The target is a thioredoxin domain-containing protein from Pseudomonadota.

Target sequence: MKRAVVGFAWLLAAWGAPVGAAEPQSFTANSLAAIQAKYTGRPFILSMWSVNWCGHCITELTMLGKLAKTNKQLPLVLVATDTPEFSTAIQQTQKRLGLTRVDSWVFDDDIPERLRHAVDPAWHGELPRTYLYDAKHRREPVMGVLSEQKLKAWLKQNQ

Starting minibinder sequence: DDEDVANTSPEKLEEVARLLLEKGGIDHYGYLKRVQKASKSPEVKALFQEVFELAIAYRNSGGDPAIRAEFEAKLKELVDAYAAALAAQ

Structure prediction before any mutation:
Amino acid sequence: MKRAVVGFAWLLAAWGAPVGAAEPQSFTANSLAAIQAKYTGRPFILSMWSVNWCGHCITELTMLGKLAKTNKQLPLVLVATDTPEFSTAIQQTQKRLGLTRVDSWVFDDDIPERLRHAVDPAWHGELPRTYLYDAKHRREPVMGVLSEQKLKAWLKQNQ
Amino acid sequence: DDEDVANTSPEKLEEVARLLLEKGGIDHYGYLKRVQKASKSPEVKALFQEVFELAIAYRNSGGDPAIRAEFEAKLKELVDAYAAALAAQ
Repeated sequence: MKRAVVGFAWLLAAWGAPVGAAEPQSFTANSLAAIQAKYTGRPFILSMWSVNWCGHCITELTMLGKLAKTNKQLPLVLVATDTPEFSTAIQQTQKRLGLTRVDSWVFDDDIPERLRHAVDPAWHGELPRTYLYDAKHRREPVMGVLSEQKLKAWLKQNQ
Repeated sequence: DDEDVANTSPEKLEEVARLLLEKGGIDHYGYLKRVQKASKSPEVKALFQEVFELAIAYRNSGGDPAIRAEFEAKLKELVDAYAAALAAQ
């Protein structure tokens, strides 16, 4: 009589926008530690890019998107060195490149040099910039476009 | 902090804007956004926004010379308005 009929109509209206899954998270000075905690005992790839300032980043992200299609367990973390005002452009680019299921972050500090330094004091902001973290989280920086050959070799070595 | 950008000269503003155009980078963009935020002039703030949009368009185009020319013209307007706003303080 008064069972679930009214409740069904309103529940269907809520399906239109899963907001949190589509937006990059705010990357702050503590975010790298949080990422490492999520990947405790596991290797991961930390890829620094920009939707606005790095044309060559699209080459790397295109390769990563192709790999993500065939490797659903690819331990990929993307950090856009933009600002949160570009979150929509970041989301749209990642969607276009097949990267909607990866951990996604955007720099969120009025003084972004703090975040760049917190990631790596030796990094001067050059993009693309990738860090390959092994299972003990020893890291290897890769300057410039990460090649598919190097990534596949690294994945084979680090399973 | 706001203090590190409060003393930005028109010449420094122009230098960093050209670095944004030529090299991009969140550091250059962040600096200019802080200078924009610190300005009390709505005209200067609006000119900053136009300069940002042209720099992004230039880099997304792969270096279109026509967009560079538009950037240079708008940067001159920004630098002049910024210098005038400083002189009026």

All structures and outcomes described here are computed predictions that have not been checked by experiment.

Q: Might the binder mutation N60K be expected to make binding poorer?

A: No, it should bind far better, and it becomes the current lead. In binder helix 4, asparagine and lysine alike only graze target V51 and N52, so the contacts do not explain the gain.

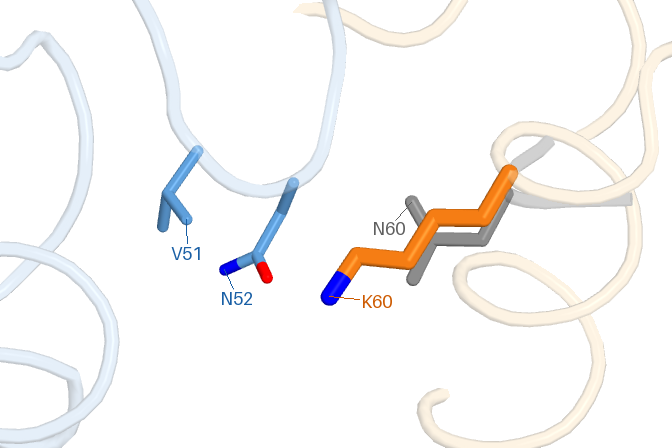
N60K beside target V51 and N52, with the old side chain gray, the new one orange and target residues blue. In every panel, a dashed line is a polar contact in that particular model; the description keeps to bonds found in a majority of the models.

Q: Can you tell me whether Y29F loses or gains predicted affinity relative to the current lead?

A: It loses predicted affinity, so tyrosine stays. Either ring, on binder helix 3, rests against target W53, T83 and F86, but phenylalanine lacks the hydroxyl that hydrogen-bonds to target E85. That probably explains the loss, although binder I26 also loses contact with target D82.

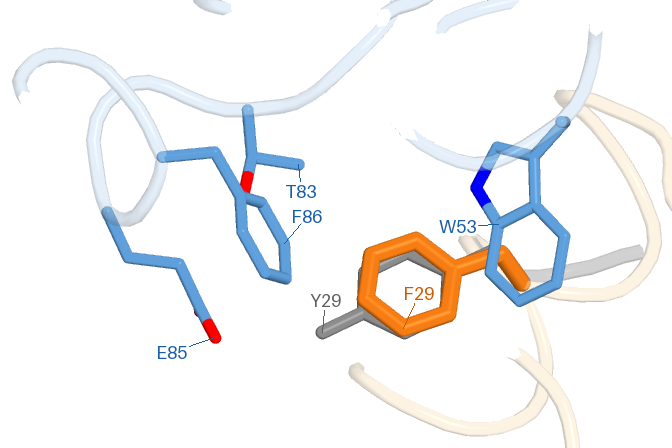
Y29F among target W53, T83, E85 and F86.

Q: How would L20D change the modelled engagement with the target?

A: It greatly weakens predicted engagement and is dropped. L20, in binder helix 2, lies against target W53, whereas the aspartate variant cannot be placed reliably. A short, charged side chain is presumably a poor partner for the largely nonpolar indole ring.

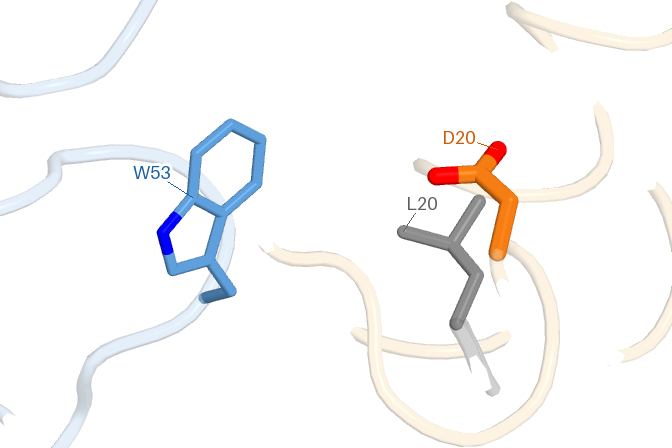
L20D beside target W53.

Q: Do G24E, I26E and K33S together weaken or strengthen the predicted association?

A: They weaken it sharply in the prediction, and none is kept. In the current lead, loop residue G24 brushes target W53, I26 nestles against target T81, D82, F107 and P112, and K33 forms a salt bridge with target E85. The variant has no dependable pose. Putting charge into a partly hydrophobic patch and removing a salt bridge could both hurt, but this step isolates no mutation.

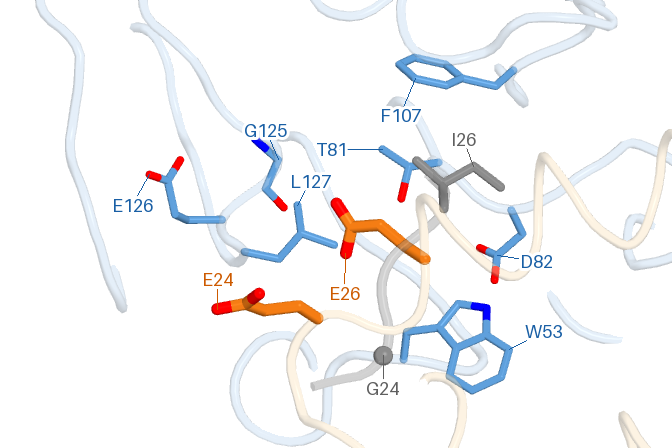
I26E and G24E with target residues including W53, T81, D82 and F107.

Q: Is R34H predicted to bind more tightly than the current lead?

A: No, binding should be far weaker, so arginine stays. From binder helix 3, R34 hydrogen-bonds to the backbone of target D110 and leans on D110 and I111. Histidine is probably too short to do the same, and the variant's placement is uncertain.

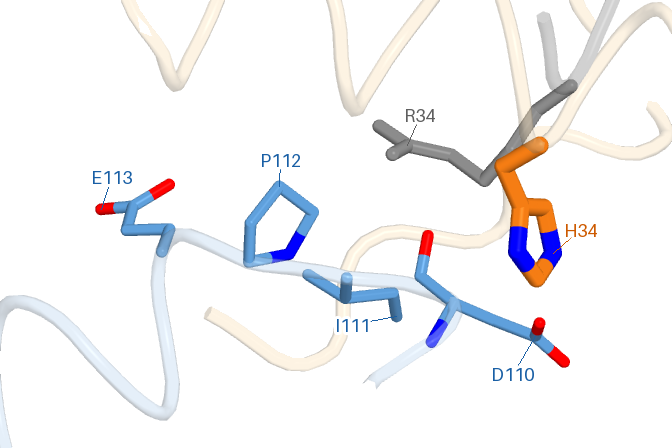
R34H near target D110, I111, P112 and E113.

Q: How would you characterise the computed outcome of I26M?

A: Predicted binding improves, making this the current lead. Binder residue 26 keeps target T81, F107 and P112, gives up D82 and reaches R116 and W123. Methionine's longer, flexible chain seems to extend across the patch while staying nonpolar.

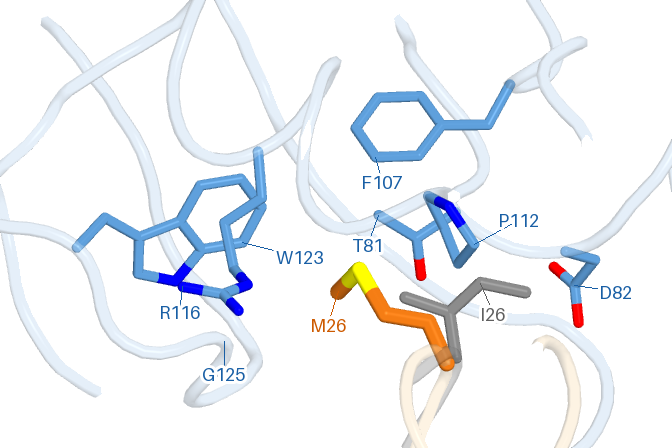
I26M with target residues including D82, F107, P112, R116 and W123.

Q: Might G30V be expected to bind more poorly?

A: Yes, much poorer binding is expected, and glycine remains. G30, in binder helix 3, lightly touches target D110 and P112, and no reliable pose emerges with valine. The helix may pass too close to the target here to fit a branched side chain.

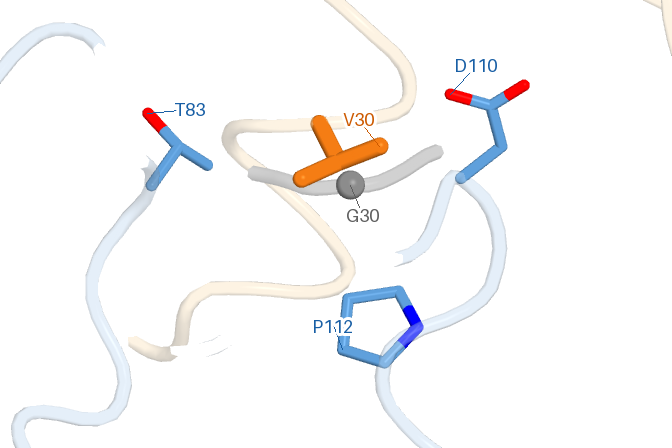
G30V near target T83, D110 and P112.

Q: Would you say that G24Y, I56L and R59V together lose or gain predicted affinity?

A: They lose a great deal of predicted affinity and are discarded. In the current lead, all three positions meet target W53, G24 only faintly, and I56 also contacts target N52 and F86. The variant's position is unresolved. The fit around W53 may be spoiled, but no single mutation can be blamed.

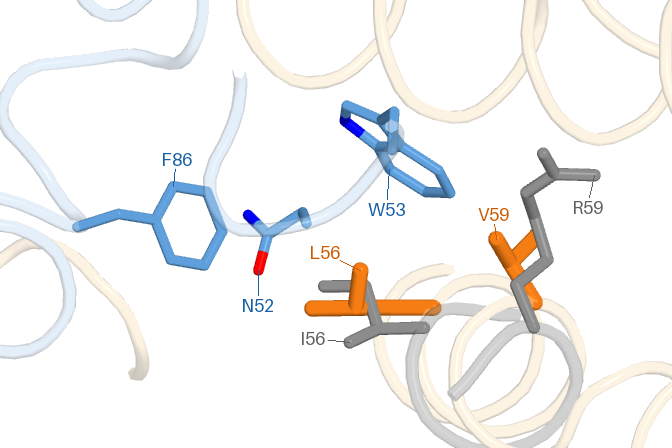
I56L and R59V laid onto the earlier design's pose, with target N52, W53 and F86.

Q: How would D1H change the modelled engagement?

A: It leaves predicted engagement about the same, and the current lead keeps D1. Neither residue makes lasting contact with the target from the binder's N-terminus, which probably explains the indifference.

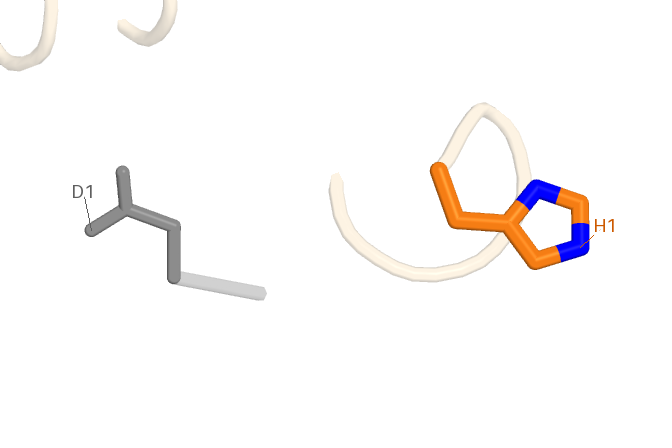
D1H, with the old binder laid onto the new pose and no target residue close enough to draw.

Q: Does K37D weaken or strengthen the predicted association?

A: It should weaken it severely, so lysine stays. K37, in binder helix 3, forms a salt bridge with target D110, while the variant has no trustworthy pose. Reversing the charge likely turns attraction into repulsion.

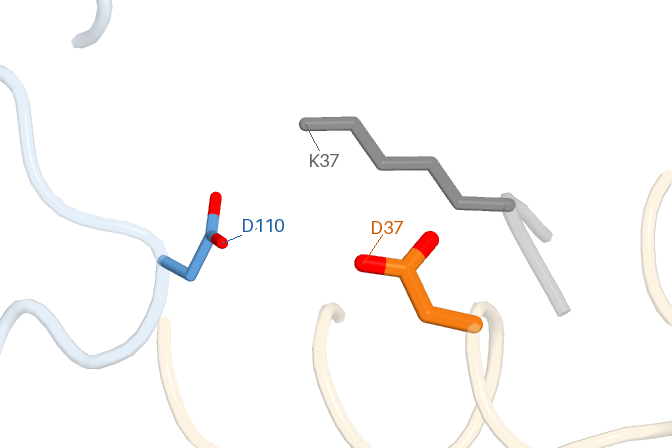
K37D beside target D110.

Q: Is M26H expected to bind more tightly than the current lead?

A: No, predicted binding is far weaker, and methionine stays. Histidine still meets target T81, F107 and P112 but loses R116 and W123. Isoleucine also lacks those contacts, so histidine's polarity and rigid shape may matter more than its reach.

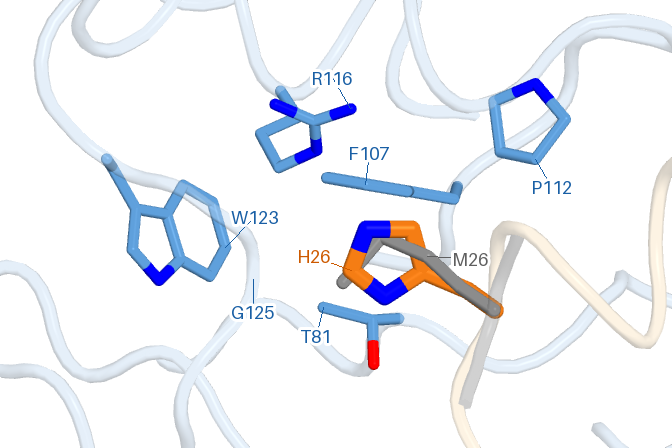
M26H with target residues including T81, F107, P112, R116 and W123.

Q: How would you characterise the computed outcome of V16E, M26I and D27E together?

A: Predicted binding improves, and all three enter the current lead. Binder position 16, in helix 2, has no persistent target contact before or after. The restored I26 regains target D82 and releases R116 and W123. Binder E27 keeps aspartate's salt bridge to target R116 and now also packs against that arginine, though it still sits by the like-charged target E113. Since isoleucine earlier trails methionine, the other mutations presumably compensate, but this step cannot divide the credit.

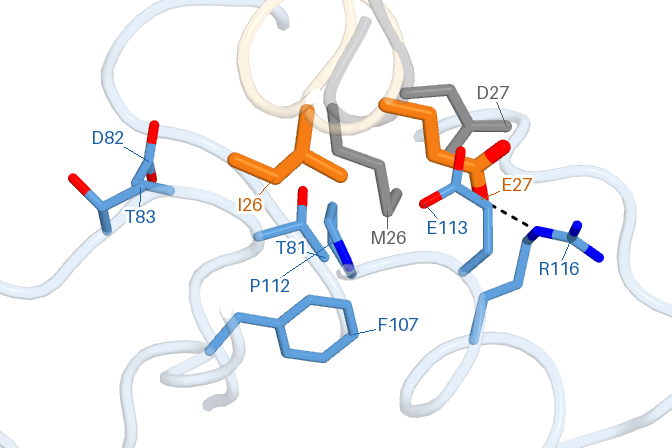
M26I and D27E with target residues including D82, F107, P112, E113 and R116.

Q: Might E27R be expected to bind more poorly?

A: Yes, far poorer binding is expected, so glutamate stays. Arginine still touches target E113, now without the like charge, but loses the salt bridge and packing with target R116. Elsewhere, binder I26 trades target D82 for W123, and binder A55 meets target W53. Pairing with R116 appears to be worth more than avoiding repulsion from E113.

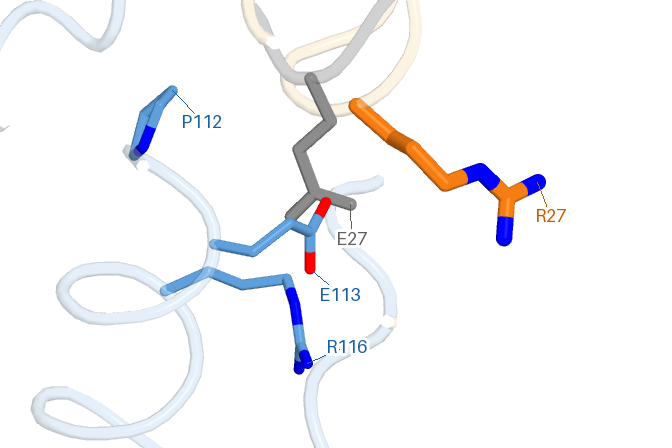
E27R near target P112, E113 and R116.

Q: Can you tell me whether G24L, G25V and I56M together lose or gain predicted affinity?

A: Predicted affinity falls steeply, and the current lead stands. Its two loop glycines skim target W53, and its I56 sits against target N52, W53 and F86. The variant cannot be positioned with confidence. Crowding in the loop or altered packing from helix 4 could each contribute.

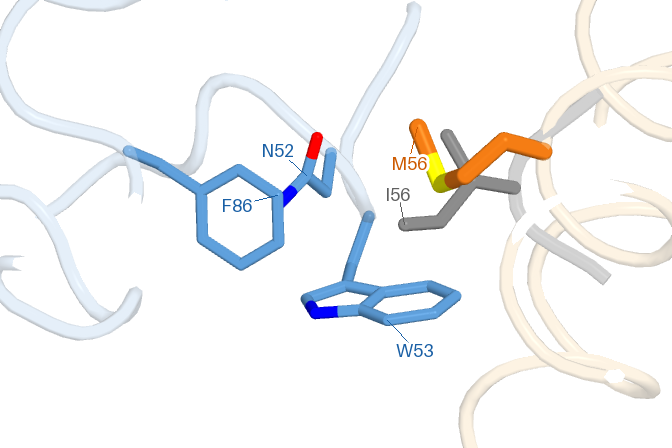
I56M laid onto the earlier design's pose, with target N52, W53 and F86.

Q: How would G24L alone change the modelled engagement?

A: It greatly weakens predicted engagement and is not kept. Glycine's glancing contact with target W53 gives way to an uncertain pose. This mutation is thus enough for a large loss, though that does not show G25V or I56M to be harmless.

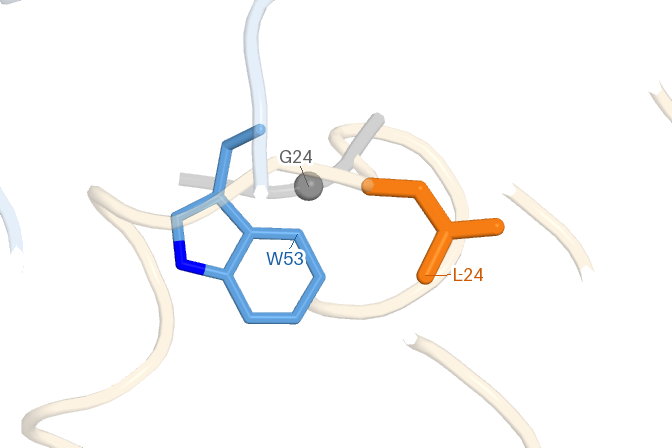
G24L laid onto the earlier design's pose, beside target W53.

Q: Does R59D weaken or strengthen the predicted association?

A: It is predicted to weaken it, so arginine remains. Both residues contact target W53 from binder helix 4, but with aspartate, binder I56 loses target N52. Arginine's long, positive side chain may suit the aromatic ring better than a short acid does.

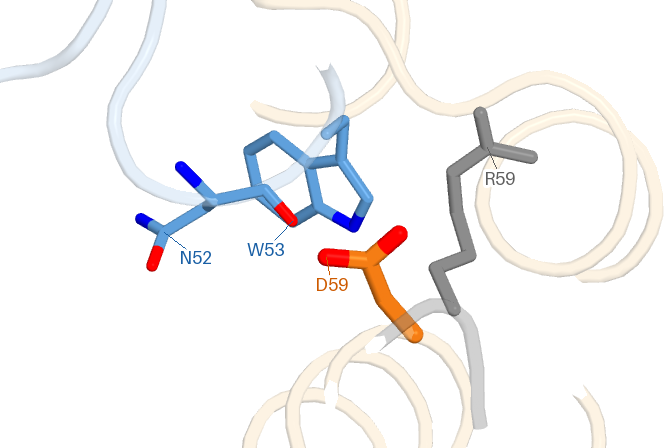
R59D near target N52 and W53.

Q: Is G24I predicted to bind more tightly than the current lead?

A: No, binding should be much weaker, and glycine stays. Binder G24 scarcely meets target W53, yet isoleucine, like leucine, leaves no convincing pose. The loop may lack room for a large side chain, or need backbone angles that glycine adopts most easily.

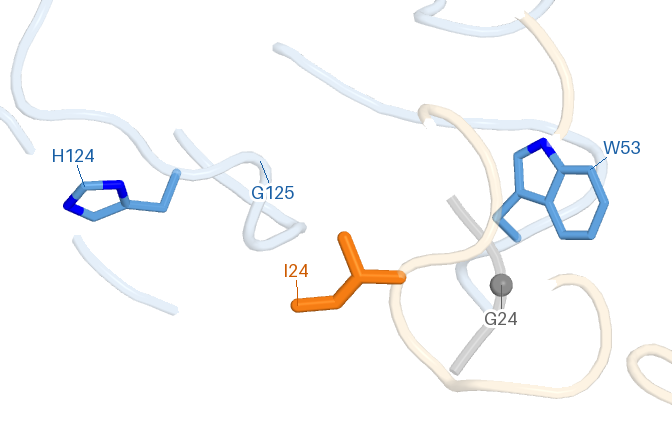
G24I near target W53, H124 and G125.

Q: How would you characterise the computed outcome of L20A?

A: Predicted binding is badly impaired, so leucine stays. Binder L20 presses against target W53, while the alanine variant's placement is unclear. Alanine adds no charge, so this step and L20D together suggest a need for hydrophobic bulk.

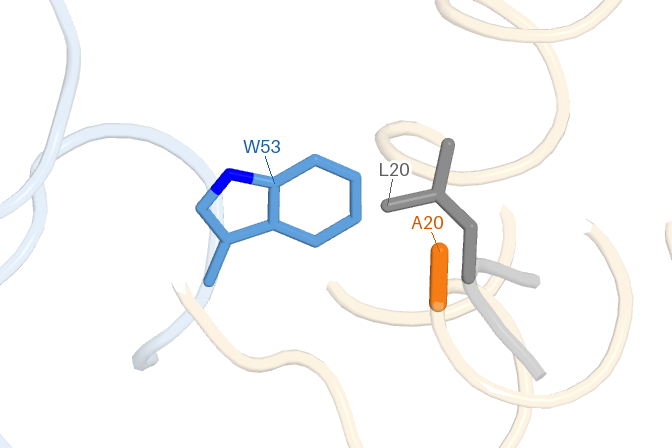
L20A beside target W53.

The best design overall carries V16E, D27E and N60K. It is predicted to bind far better than the start, through a confidently modelled interface.

Final sequence: DDEDVANTSPEKLEEEARLLLEKGGIEHYGYLKRVQKASKSPEVKALFQEVFELAIAYRKSGGDPAIRAEFEAKLKELVDAYAAALAAQ

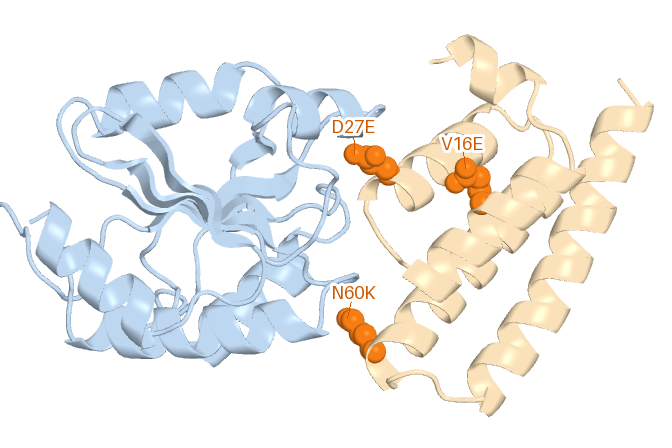
The final complex, with the target pale blue, the binder pale orange and side chains that differ from the start as orange spheres.

The predictions favor a binder that surrounds target W53 with substantial side chains: hydrophobic L20 and I56, the long R59, and Y29, whose hydroxyl also reaches target E85. The patch around target F107 and P112 prefers nonpolar isoleucine or methionine at binder position 26. Polar partners complete the interface, pairing binder E27 with target R116, binder K33 with target E85, and binder R34 and K37 with the backbone and side chain, respectively, of target D110. Binder K33 and I56 are never mutated alone, so their importance is less certain, and K60 is favored without a clear structural reason.

The predictions argue against a small or polar replacement for binder L20, a polar residue at 26, shortening R34, reversing the charge at 27, 37 or 59, and putting bulk in place of G24 or G30, however little those glycines touch the target.